The starting design was a 91-residue helical minibinder that laid its second and third helices against a DUF2267 domain-containing protein from Desulfocurvibacter africanus.

Target sequence: MNFSQFVQRVQERSSAPSREASTTAAISVLTTLSERISRGQRLNLSAQLPNELKPPFMTDDRQEGFGVEEFVRRVQGRCGVEHDEAAALSRAVLGTLNEAIAPGEIDDVASELPKEFDSLLSGNA

Starting binder: RRRRRRRRRRMRRALRLAKEVEEEIGRAERRNEREGERRRERIREIREIVTDFRRFIYMLADIDDDDEDLDVVLSAMMKRLKQLLRQVRRA

Co-folded model of the target and the binder:
């Protein structure tokens, strides 16, 4: 999946009004995800994403331990949207991430997250 | 050639915009020293976003690919930076 396809899928899965808004959502959610997962998982996901979406994962910052409420709050602040929209964008980007990476890779990501994150990962219909 | 030169100009413009936001953040922090923790938290959050965007722009500048996707990313970041600038100016 290239960058254009990724952003288009995010827009299709959400109410984002433009390609620019969908790009901001992708960057915001992936940046927030990168803060919550291990360095090894950051590198693994980065290797499967287009070059334009690699920067959020290219960090040596320590893995943080926040829950789903703080995840959505960080996305809300980064996107400049309301809470429910931030949750919806999170689901849209993570669902697109699941489509973009090899089968089973999303389960490895989920194994690093508390169960409460299922609300963001399993709602991809 | 002309497209690459135009992209470099846009990247410099994005970095100048990010620096403008950082300057306004400093002014907003001074204005809000005695405000509630919630407002100070938002200002610190905006500082983090701008720091990330500057780092991302530098990383993207090292990509020697000629693609229109970089223009979309830069446009999205600049639009968000303009929104953040307006937000900080009102704080």
């Amino acid at each position: 999946m290239n960058f254009s396809q990724f952003v288009q899928r995010v827009q299709e899965r959400s109410s984002a009004p433009s390609r620019e808004a969908s790009t901001t959502a992708a960057i915001s959610v992936l940046t927030t995800l990168s803060e919550r997962i291990s360095r090894g998982q950051r590198l693994n996901l980065s290797a499967q994403l287009p070059n334009e979406l690699k920067p959020p994962f290219m960090t040596d910052d320590r893995q943080e331990g926040f829950g789903v409420e703080e995840f959505v709050r960080r996305v809300q602040g980064r996107c400049g949207v309301e809470h429910d929209e931030a949750a919806a964008l999170s689901r849209a980007v993570l669902g697109t991430l699941n489509e973009a990476i090899a089968p089973g890779e999303i389960d490895d990501v989920a194994s690093e997250l508390p169960k409460e994150f299922d609300s963001l990962l399993s709602g991809n219909a | 050639r002309r497209r690459r030169r135009r992209r470099r100009r846009r990247m410099r413009r994005a970095l100048r915009l990010a620096k403008e936001v950082e300057e306004e953040i400093g002014r907003a922090e001074r204005r809000n020293e005695r405000e509630g923790e919630r407002r100070r938290e938002r200002i610190r959050e905006i500082r983090e976003i701008v720091t990330d965007f500057r780092r991302f722009i530098y990383m993207l500048a090292d990509i020697d690919d000629d693609d229109e996707d970089l223009d979309v990313v830069l446009s999205a970041m600049m639009k968000r930076l303009k929104q953040l600038l307006r937000q900080v100016r009102r704080a």

On the second helix, F56 and M59 covered a hydrophobic patch around the target's P55, while I49 and D52 met the target's R78. On the third, D69, V72 and V73 gathered around target F3, and R80 hydrogen-bonded to the target backbone. All structures and binding effects here were computed, not measured. Each mutant was compared with its parent, the best design up to that point.

The first mutant, E to Q at position 45, I to T at 49 and F to H at 56, ranked far worse. H56 kept the ring's packing and added a hydrogen bond to the backbone of target E52, but the smaller T49 hardly reached target R78. Binder R42 and R55 also lost backbone hydrogen bonds to the target.

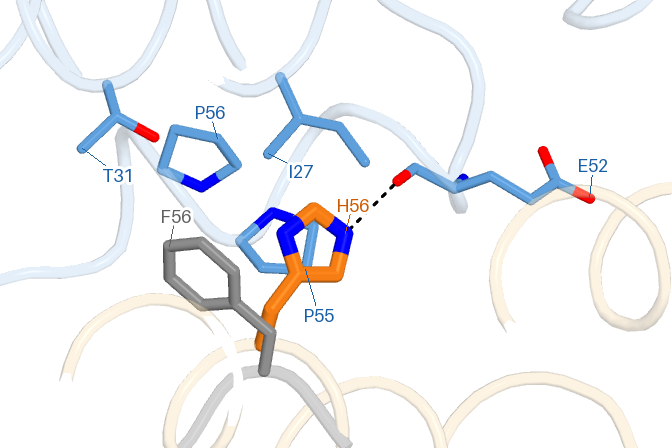
F to H at 56 near target I27, E52 and P55, with the old side chain gray, the new one orange and target residues blue. These views use one predicted model apiece and draw its polar contacts as dashes; the text goes by what most predictions agree on, which may be fewer bonds.

With E to Q at position 45, F to I at 56 and D to S at 69, predicted affinity was much lower. I56 held only target P55, letting go of I27 and P56. The short, neutral S69 lost the hydrogen bond to target S4 and the salt bridge to R19.

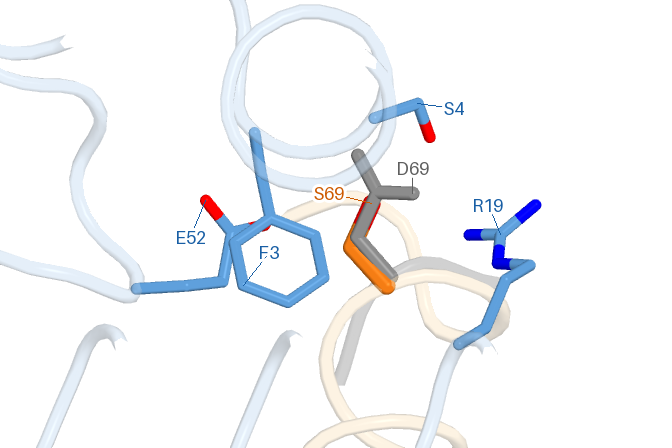
D to S at 69, with target F3, S4, R19 and E52.

Combining E to R at position 45, M to Y at 59 and A to I at 91 ranked better, and this mutant became the parent. R45 formed a salt bridge with target E70, despite the positive R74 nearby. Y59's broad ring added target K54 to its packing on P55 and M58. Either could explain the gain, while I91 made no lasting contact.

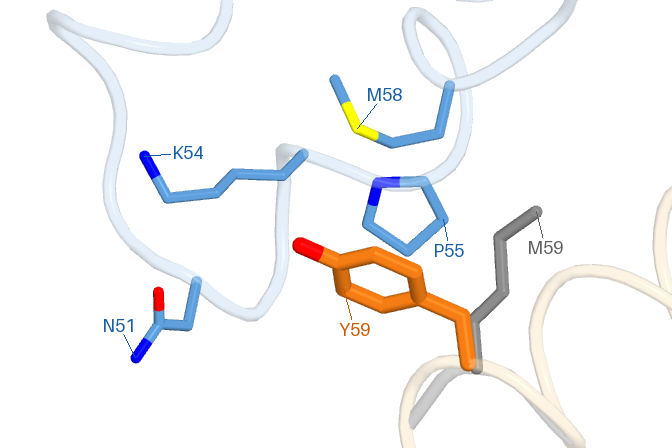
M to Y at 59 beside target K54, P55 and M58.

Predicted affinity fell sharply with Y to R at position 59, D to I at 69 and V to Q at 72. R59 hydrogen-bonded to the target backbone but left K54. I69 could not keep aspartate's polar links to target S4 and R19, and Q72 moved from target F3 to R19.

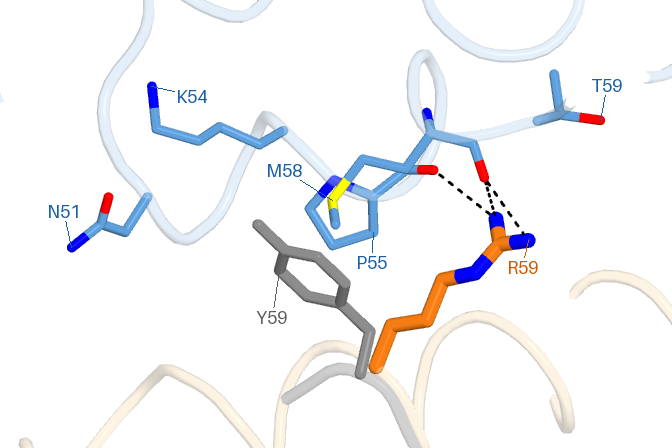
Y to R at 59 near target K54, P55 and M58.

A mutant carrying I to V at position 63, D to N at 67 and V to A at 72 ranked worse. N67 replaced a likely repulsion from target E52 with a hydrogen bond. However, V63 lost target N51 and A72 only grazed F3, so reduced packing may have outweighed that benefit.

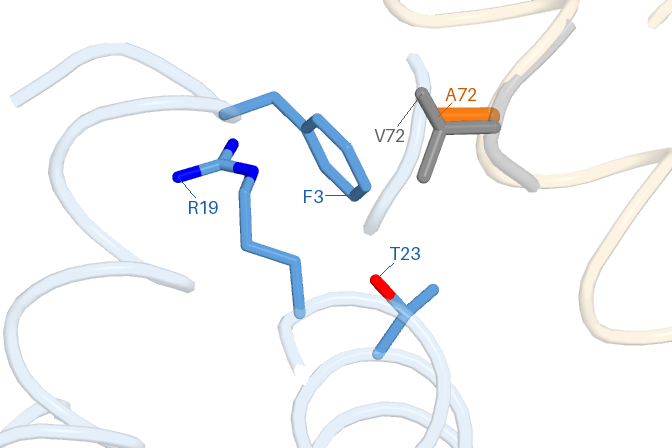
V to A at 72, with target F3, R19 and T23.

R to T at position 45, Y to D at 59 and R to D at 80 together ranked far worse. The binder adopted a different pose, without the salt bridge to target E70 or R80's backbone hydrogen bonds. D59, a small charged residue replacing a ring on a largely hydrophobic patch, found no stable partner.

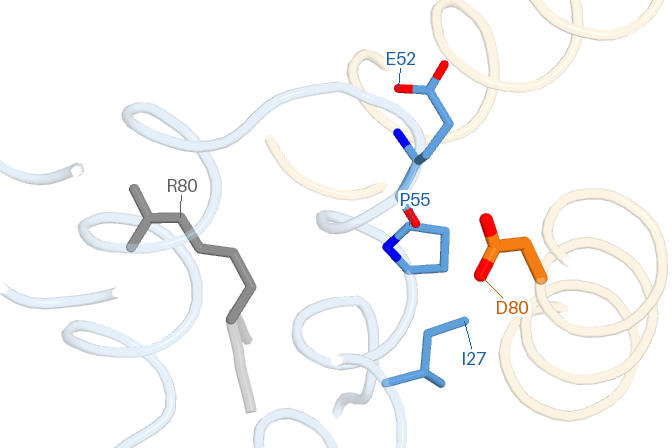
R to D at 80 near target I27, E52 and P55, with the old binder laid onto the new pose.

Predicted affinity was lower for K to R at position 19, R to Q at 45 and I to T at 49. Position 19 stayed clear of the target. Neutral Q45 gave up the salt bridge to target E70, and T49 lost most of isoleucine's contact with target R78.

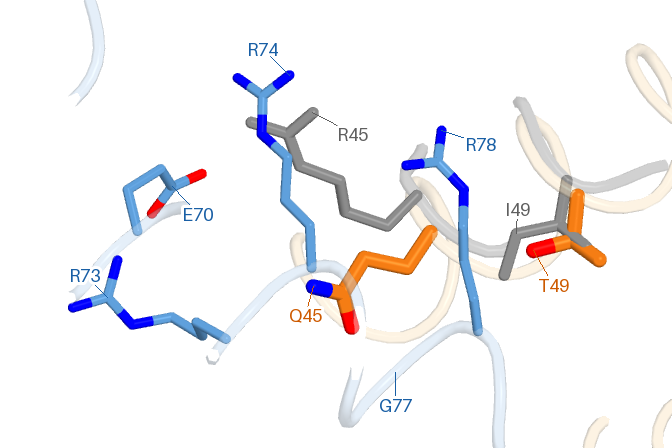
R to Q at 45 and I to T at 49, with target E70, R74 and R78.

The mutant with I to T at position 49, L to D at 70 and A to E at 76 ranked far worse. It had no reliable pose, so its contacts could not be read. A76 had fitted against target E20 and T23, where a glutamate might bring both crowding and repulsion.

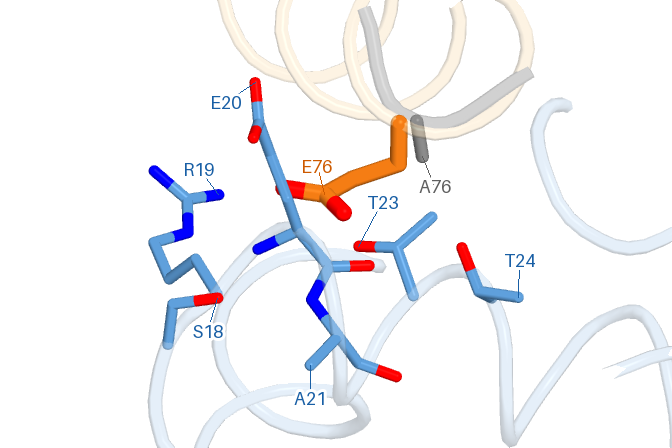
A to E at 76 near target E20 and T23, with the mutant laid onto the parent's pose.

Changing F to L at position 56, D to E at 67 and R to E at 80 lowered predicted affinity. The binder shifted pose, with L56 touching target N51 and P55 instead of spanning I27, P55 and P56. E67 had no steady partner, and E80 lacked arginine's ability to donate side-chain hydrogen bonds.

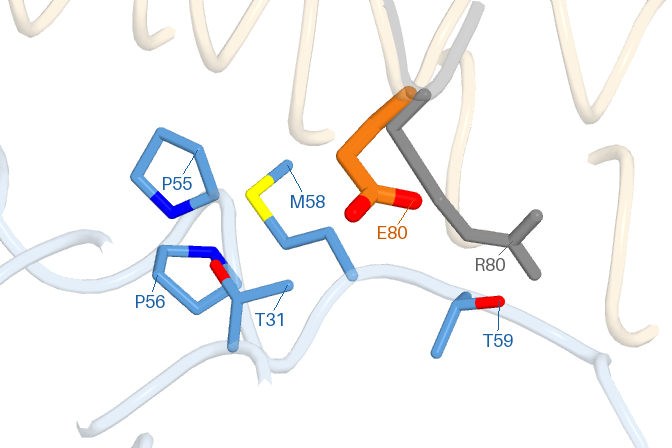
R to E at 80 near target P55, P56 and M58, with the old binder laid onto the new pose.

R to M at position 45, D to E at 52 and F to Y at 56 gave a mutant that ranked worse. The binder's E52 kept the salt bridge to target R78, and Y56 retained its packing while bonding to the backbone of target E52. Possible costs were M45's inability to pair with target E70 and the loss of binder R55's backbone hydrogen bonds.

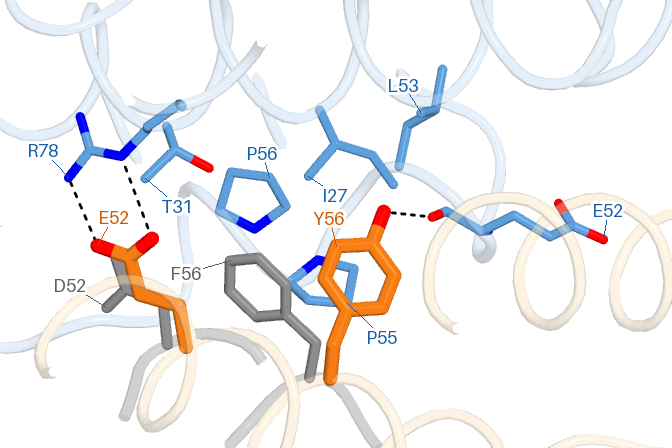
F to Y at 56 and D to E at 52, with target I27, E52, P55 and R78.

For R to E at position 8, E to A at 33 and F to H at 56, predicted affinity was higher, making this the new parent. Only H56 touched the target, keeping I27, P55 and P56 while hydrogen-bonding to the E52 backbone. A compact polar ring may suit this site, although the distant mutations could have contributed. Histidine had also appeared in the first mutant, which now pointed suspicion at Q45 and T49.

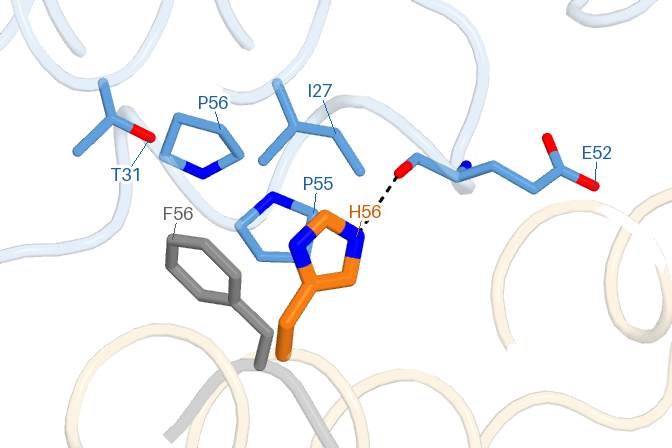
F to H at 56 among target I27, E52, P55 and P56.

With D to Q at position 65, V to W at 72 and V to K at 73, the design ranked far worse. No dependable pose emerged. Both valines had nestled against target F3, which may leave little room for a bulky tryptophan or a charged lysine.

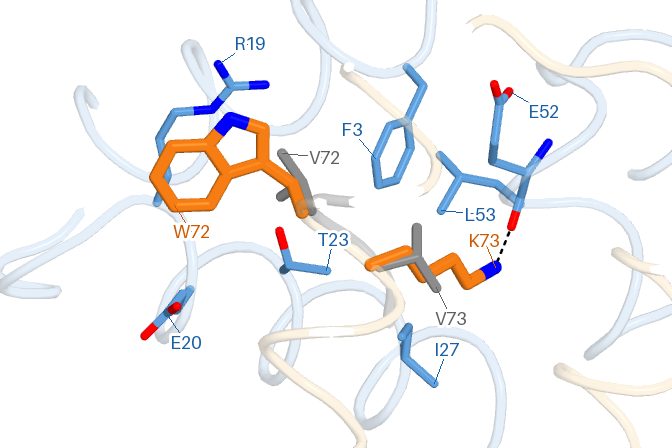
V to W at 72 and V to K at 73 near target F3, R19 and E52.

Predicted affinity was essentially unchanged by A to L at position 14, E to V at 48 and T to R at 51, so the parent stayed. L14 was away from the interface. V48 removed a negative charge near target E35 and R51 gained a salt bridge to target D61, but these apparently helpful changes brought no net gain.

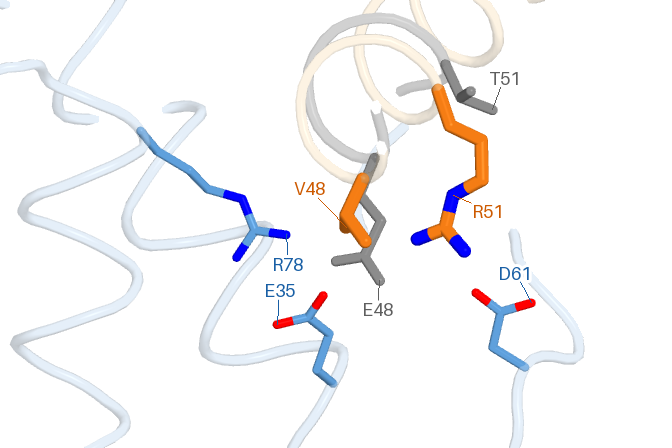
E to V at 48 and T to R at 51, with target E35, D61 and R78.

R to Q at position 45, D to N at 69 and R to M at 80 produced a large drop in predicted affinity. N69 still hydrogen-bonded to target S4 and also reached R19. The clearer losses were position 45's salt bridge and position 80's backbone hydrogen bonds, which M80 traded for packing on target T24 and R78.

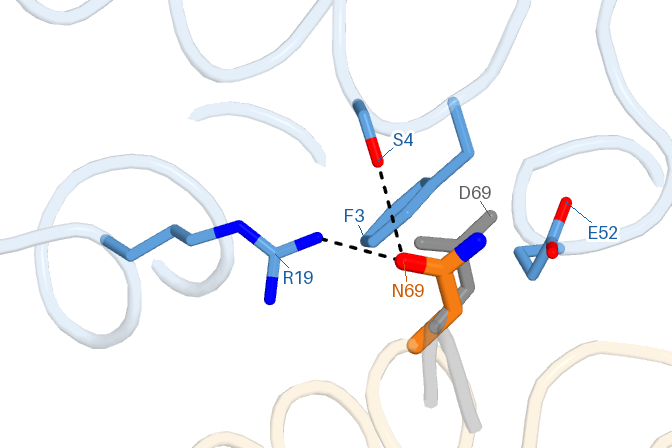
D to N at 69 beside target F3, S4, R19 and E52.

The combination of R to S at position 1, D to N at 67 and D to E at 71 ranked level with the parent and was not kept. None of these positions had held the target, and N67 merely brushed its E52.

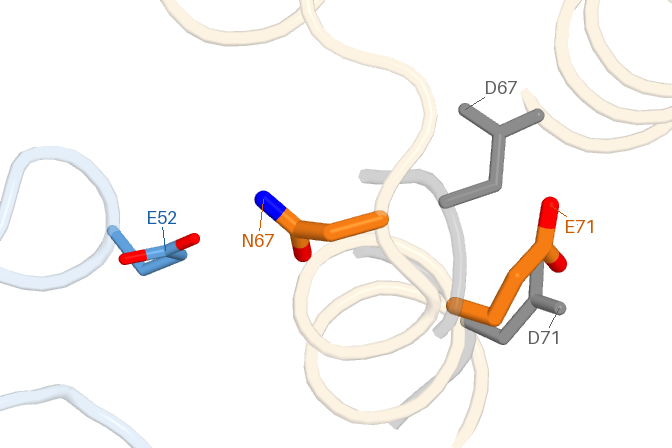
D to N at 67 and D to E at 71, with target E52.

Predicted affinity was far lower with Y to N at position 59, V to F at 73 and M to R at 77. N59 kept only target P55. F73 reached target T23 and I27, but binder V72 lost F3, perhaps displaced by the larger neighbour. R77 brought a charge against the target's hydrophobic I27.

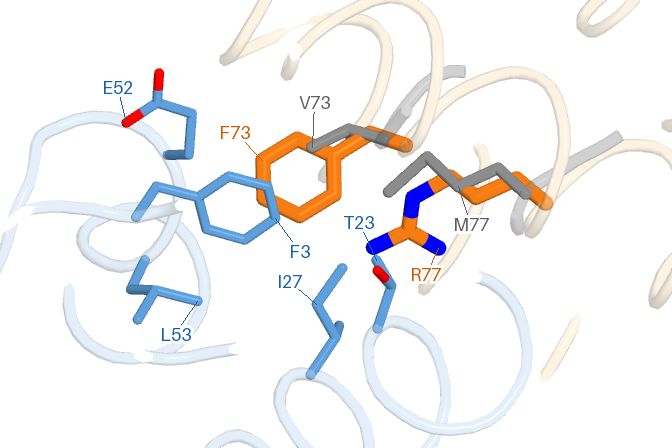
V to F at 73 and M to R at 77 near target F3, T23 and I27.

The best design overall carried E8, A33, R45, H56, Y59 and I91. It ranked far better than the start and had a confidently predicted interface.

Final binder: RRRRRRRERRMRRALRLAKEVEEEIGRAERRNAREGERRRERIRRIREIVTDFRRHIYYLADIDDDDEDLDVVLSAMMKRLKQLLRQVRRI

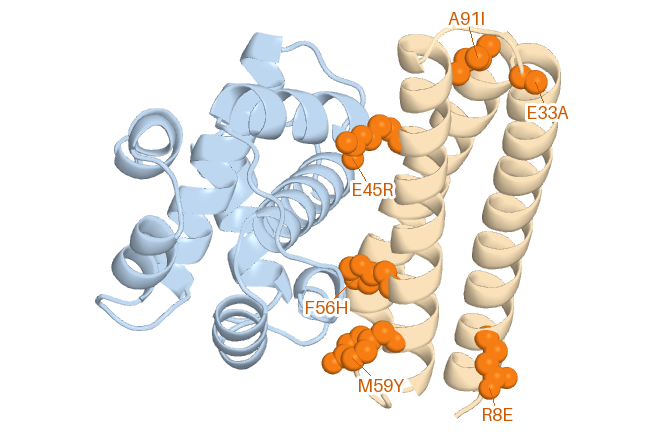
The final complex, with the target pale blue, the binder pale orange and mutated side chains as orange spheres.

Because mutations came in groups, the preferences of single positions remain inferences. On the binder's second helix, the predictions favor arginine at 45 to pair with target E70, isoleucine at 49 and an acid at 52 against target R78, and rings over the patch around target P55: histidine at 56 and tyrosine at 59. On the third, they favor aspartate at 69 beside target S4, valines at 72 and 73 against target F3, a small alanine at 76, and arginine at 80 to bond with the backbone of target G77 and R78.

The predictions argue against removing either arginine, replacing the rings with non-aromatic side chains, shrinking I49, or putting bulk or charge at 72, 73 and 76. Tidying charges at the rim of the interface offered little predicted benefit.